Scientist: The target is 2-dehydro-3-deoxy-6-phosphogalactonate aldolase from Pseudomonadota: MPIDFFSLLQQMPVIAILRGITPEEVIQVADVLYSNGIKIIEVPLNSPRPCESIKRLQDKFGDRCVCGAGTVINEAQVEQVFNTGAQLVVSPNTNRDVIRKAIDLGMMPVPGFSTPTEAFAAIEAGARVLKLFPAASIGPDFLKALSVVIPDGVHIIATGGTRADTMQQWLAAGAAGLGVGSDLYQPGVSDADLARRAAQFSKAFKG

The starting binder is a nanobody, numbered sequentially along its chain: QVQLQESGGGLVQPGGSLRLSCAASGTTIDLDYVGWYRQAPGKERELVASILFGGLIKYAESVEGRFTISRDNVKNTLYLQMNSLKPEDTAMYYCRDFGTFSWGQGTQVTVSS

Modelled complex:
């Protein structure tokens, strides 16, 4: 059964951001996330040995999770991520060259934006999934207003300071999901705490 | 489930034409997030043509003007019309669904005098 990014997002609209994870931890952490319904995972490139972590994730979970890199800001990094076998290229900014390079190499770009001009530039470059960043500082009212003009079929992930107790506000504003970092994962988190945090997001989604 | 299956490849002389098809089945999918890639022996897989959101169509420089990508959303089928074929177009051709990260099984195109 092939994985489907949009189906996984509908089932559990959380993209886990594993900033600071090491290759030695990544499989154990991914196993906890998967067992608790979180099946879209990115490792920021400002983490220790990030391509090694990403390759281990893709090798072990690529048949049932969508795996990718975050903080991808230039074309050389896109190529490094491609060499891991990963499928997502997540960026904090709107860089047309990064978006186009990801597509050329068969990967899905998820560029960041903070303004309507950036959002439309990302769409024109070929992105269909966008990251509103930093979401908490901008606020869900901005997304609600933007959704009036964003074409149907574009999916916006609210990222940056999003938490389980704000999840429904973001979904009501039109977010297709949340990118979640430290409210879910931080280096050193126990498996039990990680599982409890993941369950908080699942509960918040279900209501 | 989205499943992709390519057809329409074959042996053709230089200057000839072929039409590739990629059937998509399983669930309703948006054929506005798909592409054709090719892989020649000893080379990496490369993008040939894509249909992106909003009907944005992009072609590799090497095929622009000769190849046409299209789709039929009712049949869930992606097409690649290949005209003025050259020996350099010889490759295994794959369709790609970006949303499911799926490749088809491939169809061989061989351009030989």
């Amino acid at each position: 059964m092939p994985i489907d990014f949009f189906s996984l997002l509908q089932q559990m609209p959380v993209i886990a951001i594993l900033r600071g994870i090491t290759p030695e931890e990544v499989i154990q952490v991914a196993d906890v996330l998967y067992s608790n319904g979180i099946k879209i995972i990115e490792v920021p490139l400002n983490s220790p040995r990030p391509c090694e972590s990403i390759k281990r994730l893709q090798d072990k979970f690529g048949d049932r999770c969508v795996c990718g890199a975050g903080t991808v800001i230039n074309e050389a990094q896109v190529e490094q991520v491609f060499n891991t076998g990963a499928q997502l290229v997540v960026s904090p900014n709107t860089n047309r060259d990064v978006i186009r390079k990801a597509i050329d190499l068969g990967m899905m770009p998820v560029p960041g934006f903070s303004t309507p001009t950036e959002a439309f530039a990302a769409i024109e470059a070929g992105a269909r999934v966008l990251k509103l960043f930093p979401a908490a500082s901008i606020g869900p009212d901005f997304l609600k207003a933007l959704s009036v003009v964003i074409p149907d079929g574009v999916h916006i992930i609210a990222t940056g300071g999003t938490r389980a107790d704000t999840m429904q506000q973001w979904l009501a504003a039109g977010a297709a999901g949340l990118g979640v970092g430290s409210d879910l994962y931080q280096p050193g988190v126990s498996d039990a705490d990680l599982a409890r945090r993941a369950a908080q997001f699942s509960k918040a989604f279900k209501g | 489930q989205v499943q992709l299956q390519e057809s329409g490849g074959g042996l053709v002389q230089p200057g000839g034409s072929l039409r590739l098809s990629c059937a998509a089945s399983g669930t309703t999918i948006d054929l506005d997030y798909v592409g054709w890639y090719r892989q020649a022996p000893g080379k990496e897989r490369e993008l040939v043509a894509s249909i992106l959101f909003g009907g944005l169509i992009k072609y590799a420089e090497s095929v622009e003007g000769r190849f046409t990508i299209s789709r039929d959303n009712v049949k869930n089928t992606l097409y690649l019309q290949m005209n003025s074929l050259k020996p350099e177009d010889t490759a295994m051709y794959y369709c790609r669904d970006f949303g499911t990260f799926s490749w088809g099984q491939g169809t061989q195109v061989t351009v030989s005098s």

All structures and binding effects here come from computation rather than measurement.

Does p.Leu52Ile + p.Leu56Glu in the binder hurt or help binding?

Colleague: It is predicted to hurt badly. In CDR2, Leu52 rests against target Ile103 and Gly126, while Leu56 only grazes Glu124 and Gly126. The variant has no reliable bound structure, so explanations are guesses: isoleucine branches nearer the backbone, and glutamate may repel target Glu124. The starting design remains the current lead.

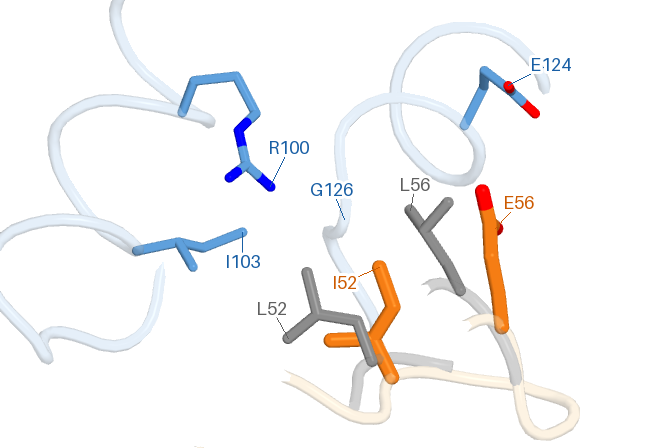
The changes p.Leu52Ile + p.Leu56Glu, with old side chains gray, new ones orange, and target Arg100, Ile103, Glu124 and Gly126 blue. Each close-up shows one of several predicted models, with close polar atoms joined by dashes; the text goes by what most predictions agree on, which may be fewer bonds.

Scientist: Does p.Phe53Lys + p.Arg96Glu improve affinity?

Colleague: No, predicted affinity drops sharply, and the binder's placement becomes uncertain. Phe53 in CDR2 contacts target Ile123, Arg128, Pro151, Gly153 and Val154. Arg96 in CDR3 hydrogen-bonds to target Gln87 and the Gly106 backbone. Glutamate cannot donate such bonds, though either change could be responsible.

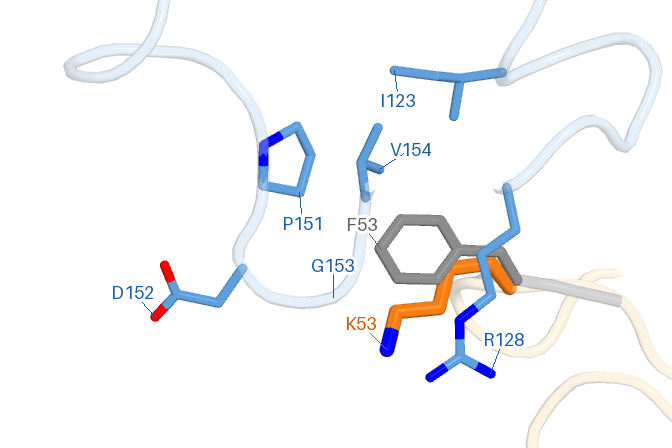
The p.Phe53Lys change, overlaid on the earlier pose, with target Ile123, Arg128, Pro151 and Val154.

Scientist: I'm thinking about p.Tyr33Trp + p.Gly99Val. Worth it?

Colleague: Probably not; binding is predicted to fall steeply. Tyr33 in CDR1 lies against target Phe6, Met108 and Arg128, and Gly99 in CDR3 makes a backbone-to-backbone hydrogen bond with target Phe5. Enlarging both could crowd this area, but there is no dependable complex to show it.

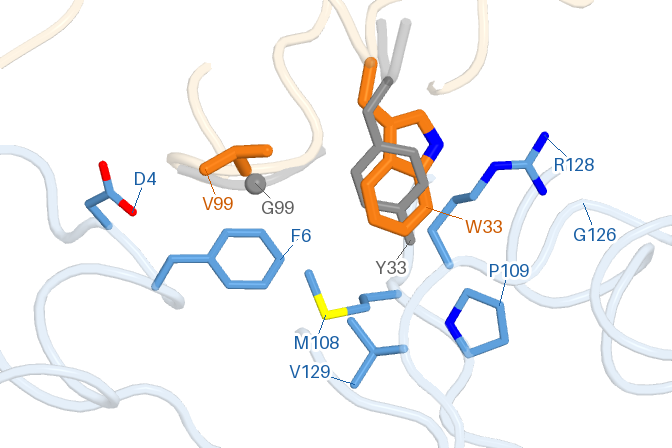
The changes p.Tyr33Trp + p.Gly99Val near target Asp4, Phe6, Met108 and Arg128.

Scientist: Which way does p.Phe101Ile shift affinity?

Colleague: Downward; the predicted loss is large. Phe101 in CDR3 sits in a mostly hydrophobic patch of target Ile3, Phe5, Val66, Gln87 and Met108. With isoleucine, no convincing binding arrangement emerges. Since this change comes alone, it suggests that hydrophobicity is insufficient here without the ring's size and flat shape.

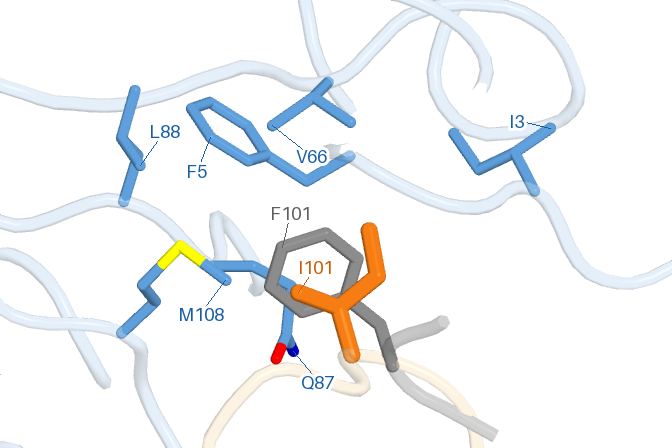
The p.Phe101Ile change among target Ile3, Phe5, Val66, Gln87, Leu88 and Met108.

Scientist: Say whether p.Gly99Met hurts or helps.

Colleague: It hurts predicted binding. Met99 keeps the backbone bond to target Phe5 and adds contact with Phe6. However, binder Tyr33 loses its own contact with Phe6, binder Phe101 loses target Ile3, and binder Lys58 stops packing against target Arg100. The long side chain may gain its place at the expense of the surrounding fit.

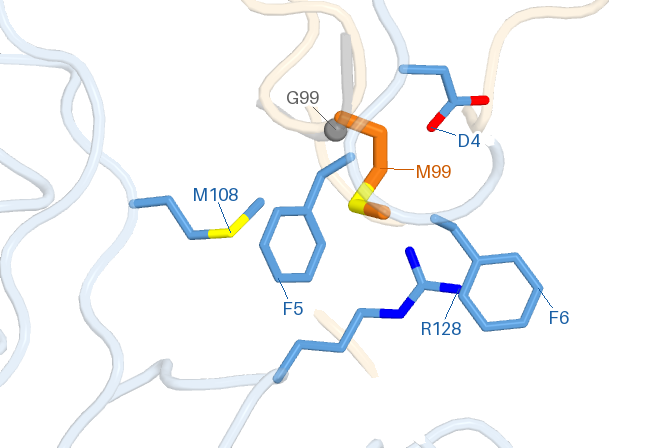
The p.Gly99Met change beside target Asp4, Phe5, Phe6 and Met108.

Scientist: Can you tell me whether p.Asp32Tyr + p.Gly99Val improves affinity?

Colleague: It doesn't; computed affinity falls a long way, leaving no trustworthy bound model. Asp32 in CDR1 only brushes target Arg128, but tyrosine removes a potentially useful opposite charge. Branched valine might also disturb the backbone bond to target Phe5. The two effects cannot be separated.

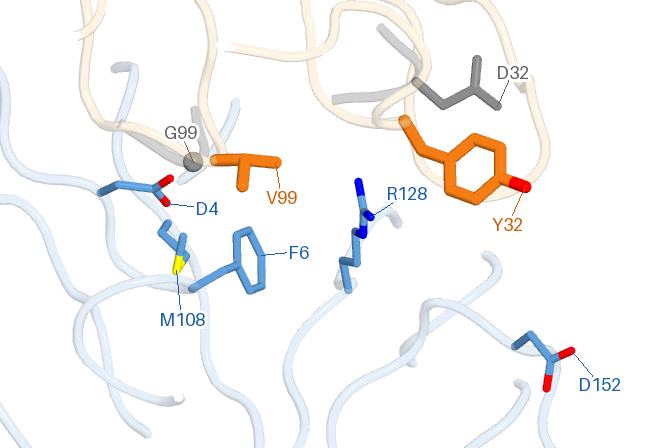
The changes p.Asp32Tyr + p.Gly99Val, overlaid on the earlier pose, with target Phe6, Arg128 and Asp152.

Scientist: Is p.Leu52His + p.Gly99Phe worth making?

Colleague: Probably not; a large loss of binding is expected, and the new contacts are uncertain. Histidine puts a polar ring where leucine meets target Ile103. Phenylalanine adds considerable bulk beside the bond to target Phe5, where methionine is already unfavorable.

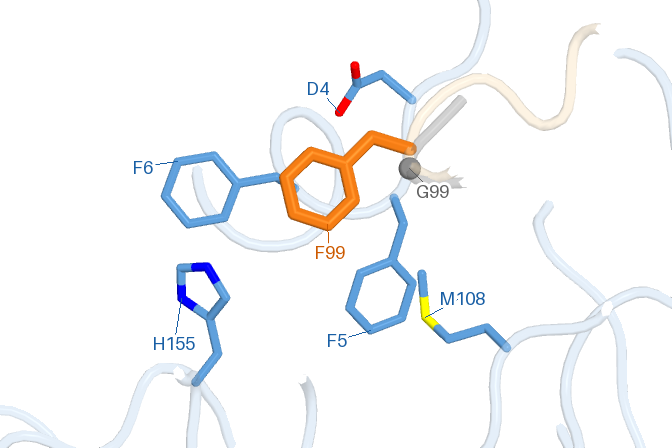
The p.Gly99Phe change with target Phe5, Phe6, Met108 and His155.

Scientist: Predict how p.Gly99Ala + p.Thr100Tyr shifts affinity.

Colleague: Downward, and strongly so in the prediction, with no well-defined complex. Thr100 in CDR3 lies against target Asp4, right beside the backbone bond from binder Gly99. Tyrosine is much the larger addition and may fit poorly, but this pair alone cannot assign blame.

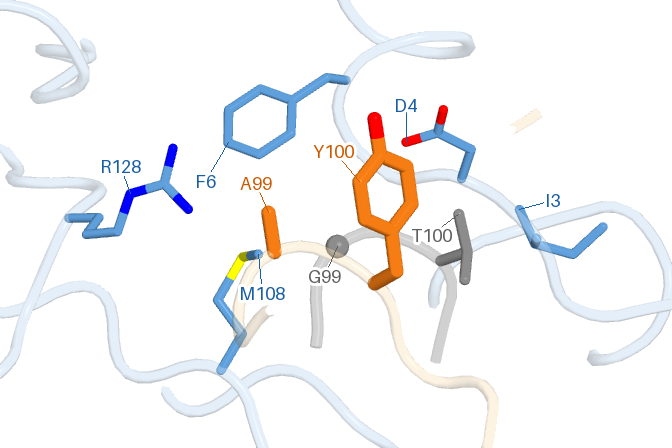
The changes p.Gly99Ala + p.Thr100Tyr near target Ile3, Asp4 and Phe6.

Scientist: Does p.Phe53Arg + p.Leu56Arg help or hurt?

Colleague: It hurts modelled binding greatly, and the binder cannot be placed reliably. The pair replaces a ring touching target Arg128 and a leucine skimming target Glu124. Two extra positive charges in CDR2 might be too many near target Arg100 and Arg128, although that says little about either change alone.

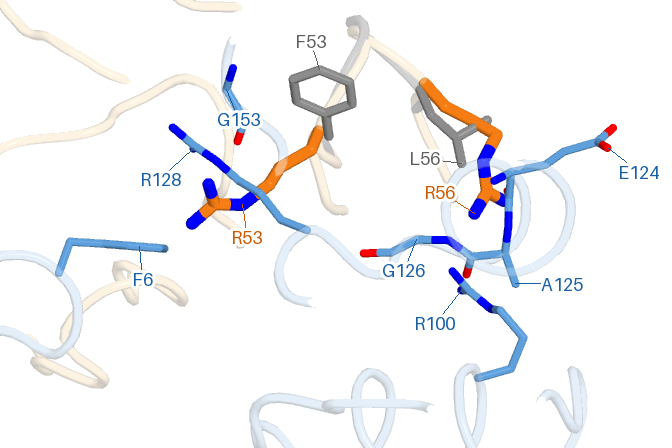
The changes p.Phe53Arg + p.Leu56Arg, overlaid on the earlier pose, with target Arg100, Glu124 and Arg128.

Scientist: Is affinity improved by p.Leu52Phe + p.Phe98Tyr?

Colleague: No, predicted affinity is far lower. Binder Leu52 and Phe98, in CDR3, both contact target Ile103, and they meet target Gly126 and Gly106 respectively. Packing against glycines means lying close to the backbone, perhaps with little room for a new ring or hydroxyl. The variant's structure is too uncertain to confirm that.

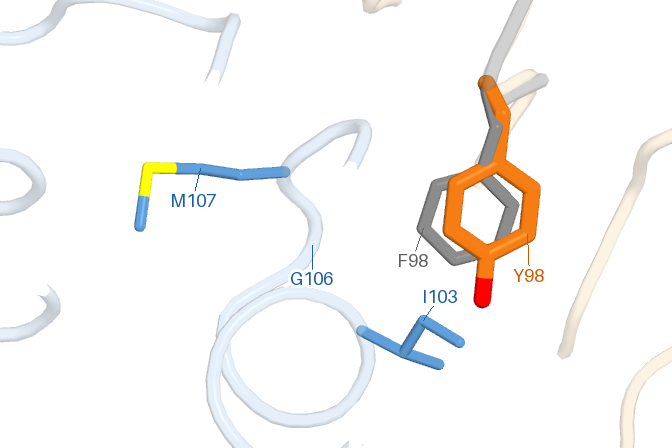
The p.Phe98Tyr change beside target Ile103, Gly106 and Met107.

Scientist: What about p.Gly55Asp + p.Lys58Arg? Worth it?

Colleague: Probably, yes; a gain in binding is predicted. The contacts of these CDR2 residues don't explain it. Position 55 has no consistent target contact before or after. Arg58, like the lysine, sits near the positive charge of target Arg100, but no longer packs against it, and binder Leu47 loses contact with target Asp104. The added negative charge may suit this arginine-bearing surface. Both changes enter the current lead.

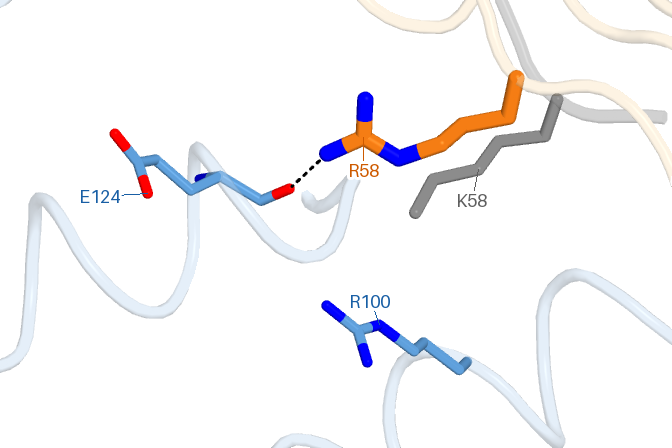
The p.Lys58Arg change with target Arg100 and Glu124.

Scientist: In which direction does p.Tyr33Met + p.Thr100Arg move affinity?

Colleague: Downward; a steep drop is predicted, with no credible docking arrangement. Methionine removes the ring lying against target Phe6 and Arg128. Arginine could in principle pair with target Asp4, but it is much longer than the threonine there. Neither change is kept.

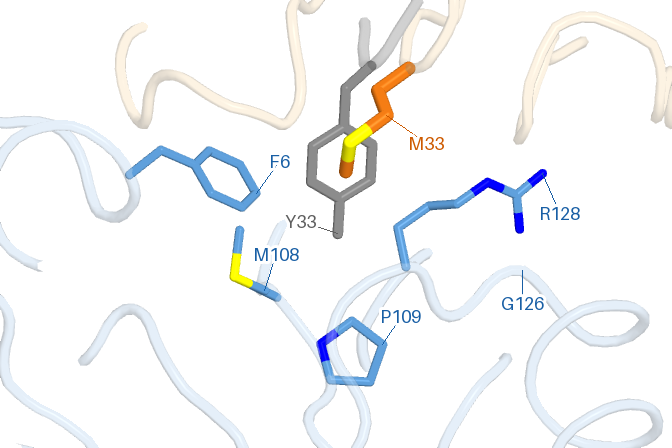
The p.Tyr33Met change near target Phe6, Met108 and Arg128.

Scientist: Say whether p.Gly54Glu + p.Gly99Ala hurts or helps.

Colleague: It helps predicted binding. Ala99 retains the backbone bond to target Phe5 and adds contact with Phe6, so a methyl group may fill space without methionine's disruption. Position 54 in CDR2 makes no lasting contact as either residue, though glutamate adds negative charge. Either change could contribute, and both join the current lead. This also casts suspicion on tyrosine in the earlier p.Gly99Ala + p.Thr100Tyr design.

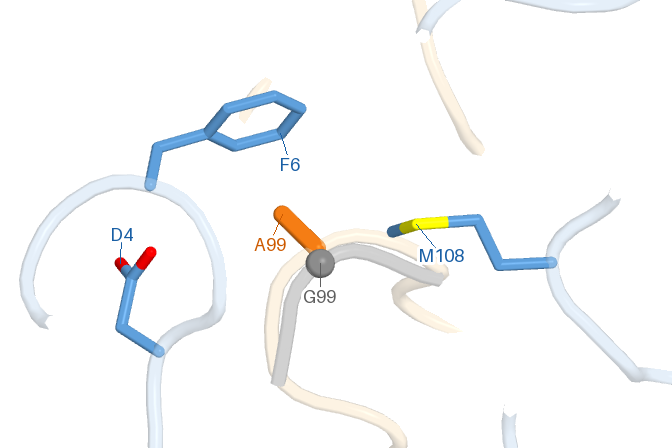
The p.Gly99Ala change beside target Asp4, Phe6 and Met108.

Scientist: Does p.Phe53Arg alone improve affinity?

Colleague: Yes, predicted affinity improves greatly. In the current lead, Phe53 touches target Pro151, Gly153 and Val154; Arg53 instead lies against Arg128 and Pro151. Arginines can stack despite their like charges, but these contacts don't readily explain so large a gain. Unlike the earlier design containing Arg53, this one keeps Leu56 and has acidic Glu54 and Asp55, which may balance the charge. Arg53 is carried forward.

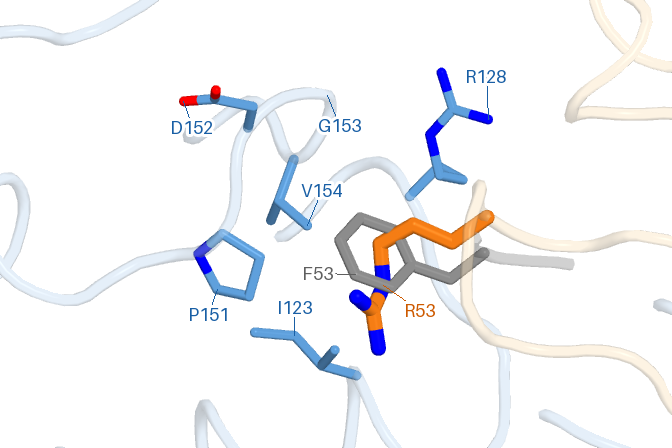
The p.Phe53Arg change among target Arg128, Pro151, Asp152, Gly153 and Val154.

Scientist: I'm considering p.Phe98Val + p.Ala99Ser. Worth it?

Colleague: Probably not; binding is predicted to fall. Val98 touches target Met108 but gives up the ring's contacts with Ile103 and Gly106. Ser99 preserves both the bond to target Phe5 and the contact with Phe6. That points toward the lost ring, although serine's polarity could also matter. The current lead stands.

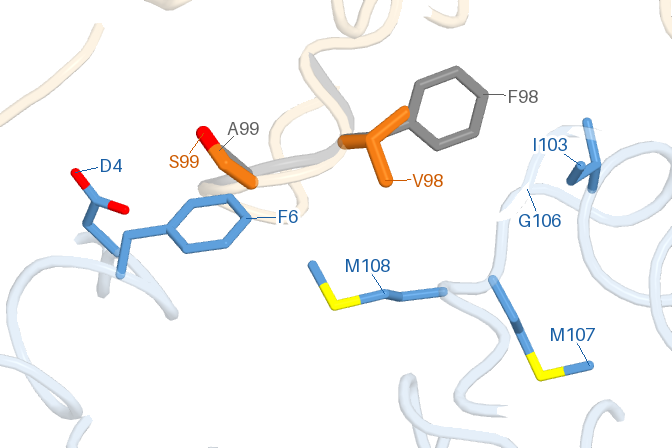
The changes p.Phe98Val + p.Ala99Ser with target Phe6, Ile103, Gly106 and Met108.

Scientist: Predict the direction in which p.Arg96His shifts affinity.

Colleague: Neither direction; predicted affinity is about the same. His96 keeps the hydrogen bond to the target Gly106 backbone and packs there, but loses the bond to Gln87. Binder Thr27, Tyr33 and Trp103 gain contacts with target Pro2, Met108 and Gly106 respectively, while binder Gln1 and Phe101 lose target Pro2 and Ile3. These shifts may cancel, and the current lead keeps Arg96.

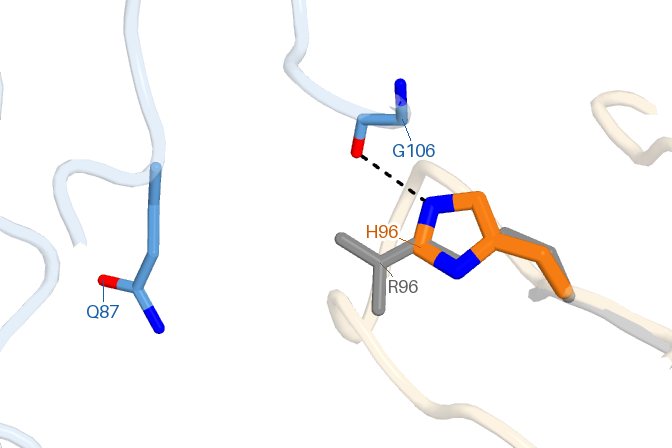
The p.Arg96His change beside target Gln87 and Gly106.

Scientist: Which design is best overall?

Colleague: The one with p.Phe53Arg + p.Gly54Glu + p.Gly55Asp + p.Lys58Arg + p.Gly99Ala. Its interface is modelled with confidence, and it is predicted to bind far better than the start: QVQLQESGGGLVQPGGSLRLSCAASGTTIDLDYVGWYRQAPGKERELVASILREDLIRYAESVEGRFTISRDNVKNTLYLQMNSLKPEDTAMYYCRDFATFSWGQGTQVTVSS

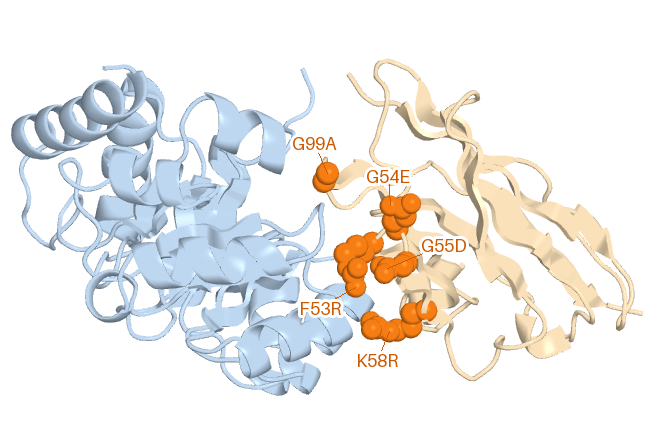
The whole final complex, with the target pale blue, the binder pale orange and side chains that differ from the start as orange spheres.

Scientist: What does this target want from a binder?

Colleague: The predictions favor a closely fitting CDR3. That means Phe101 in the hydrophobic patch around target Phe5, Val66 and Met108, and Phe98 against target Ile103 and Gly106. A small residue at binder position 99, alanine in the best design, pairs with the target Phe5 backbone, and compact Thr100 meets target Asp4. At binder position 96, either arginine or histidine supplies the hydrogen bond to target Gly106.

Around target Arg128, they favor keeping the binder's Asp30 salt bridge, Tyr33 ring and backbone hydrogen bonds from Asp32 and Leu52. The clearest single gain is Arg53, in a loop that also has Glu54, Asp55 and Leu56. In the final model, binder Arg58 bonds to the backbone of target Glu124 and Ala125, and framework Tyr37 to that of target Ile103.

They disfavor isoleucine at binder position 101 and bulky side chains at 99. Designs replacing binder Asp32, Tyr33, Leu52, Leu56, Phe98 or Thr100 also fare poorly, but those warnings are less certain because each rests on paired changes.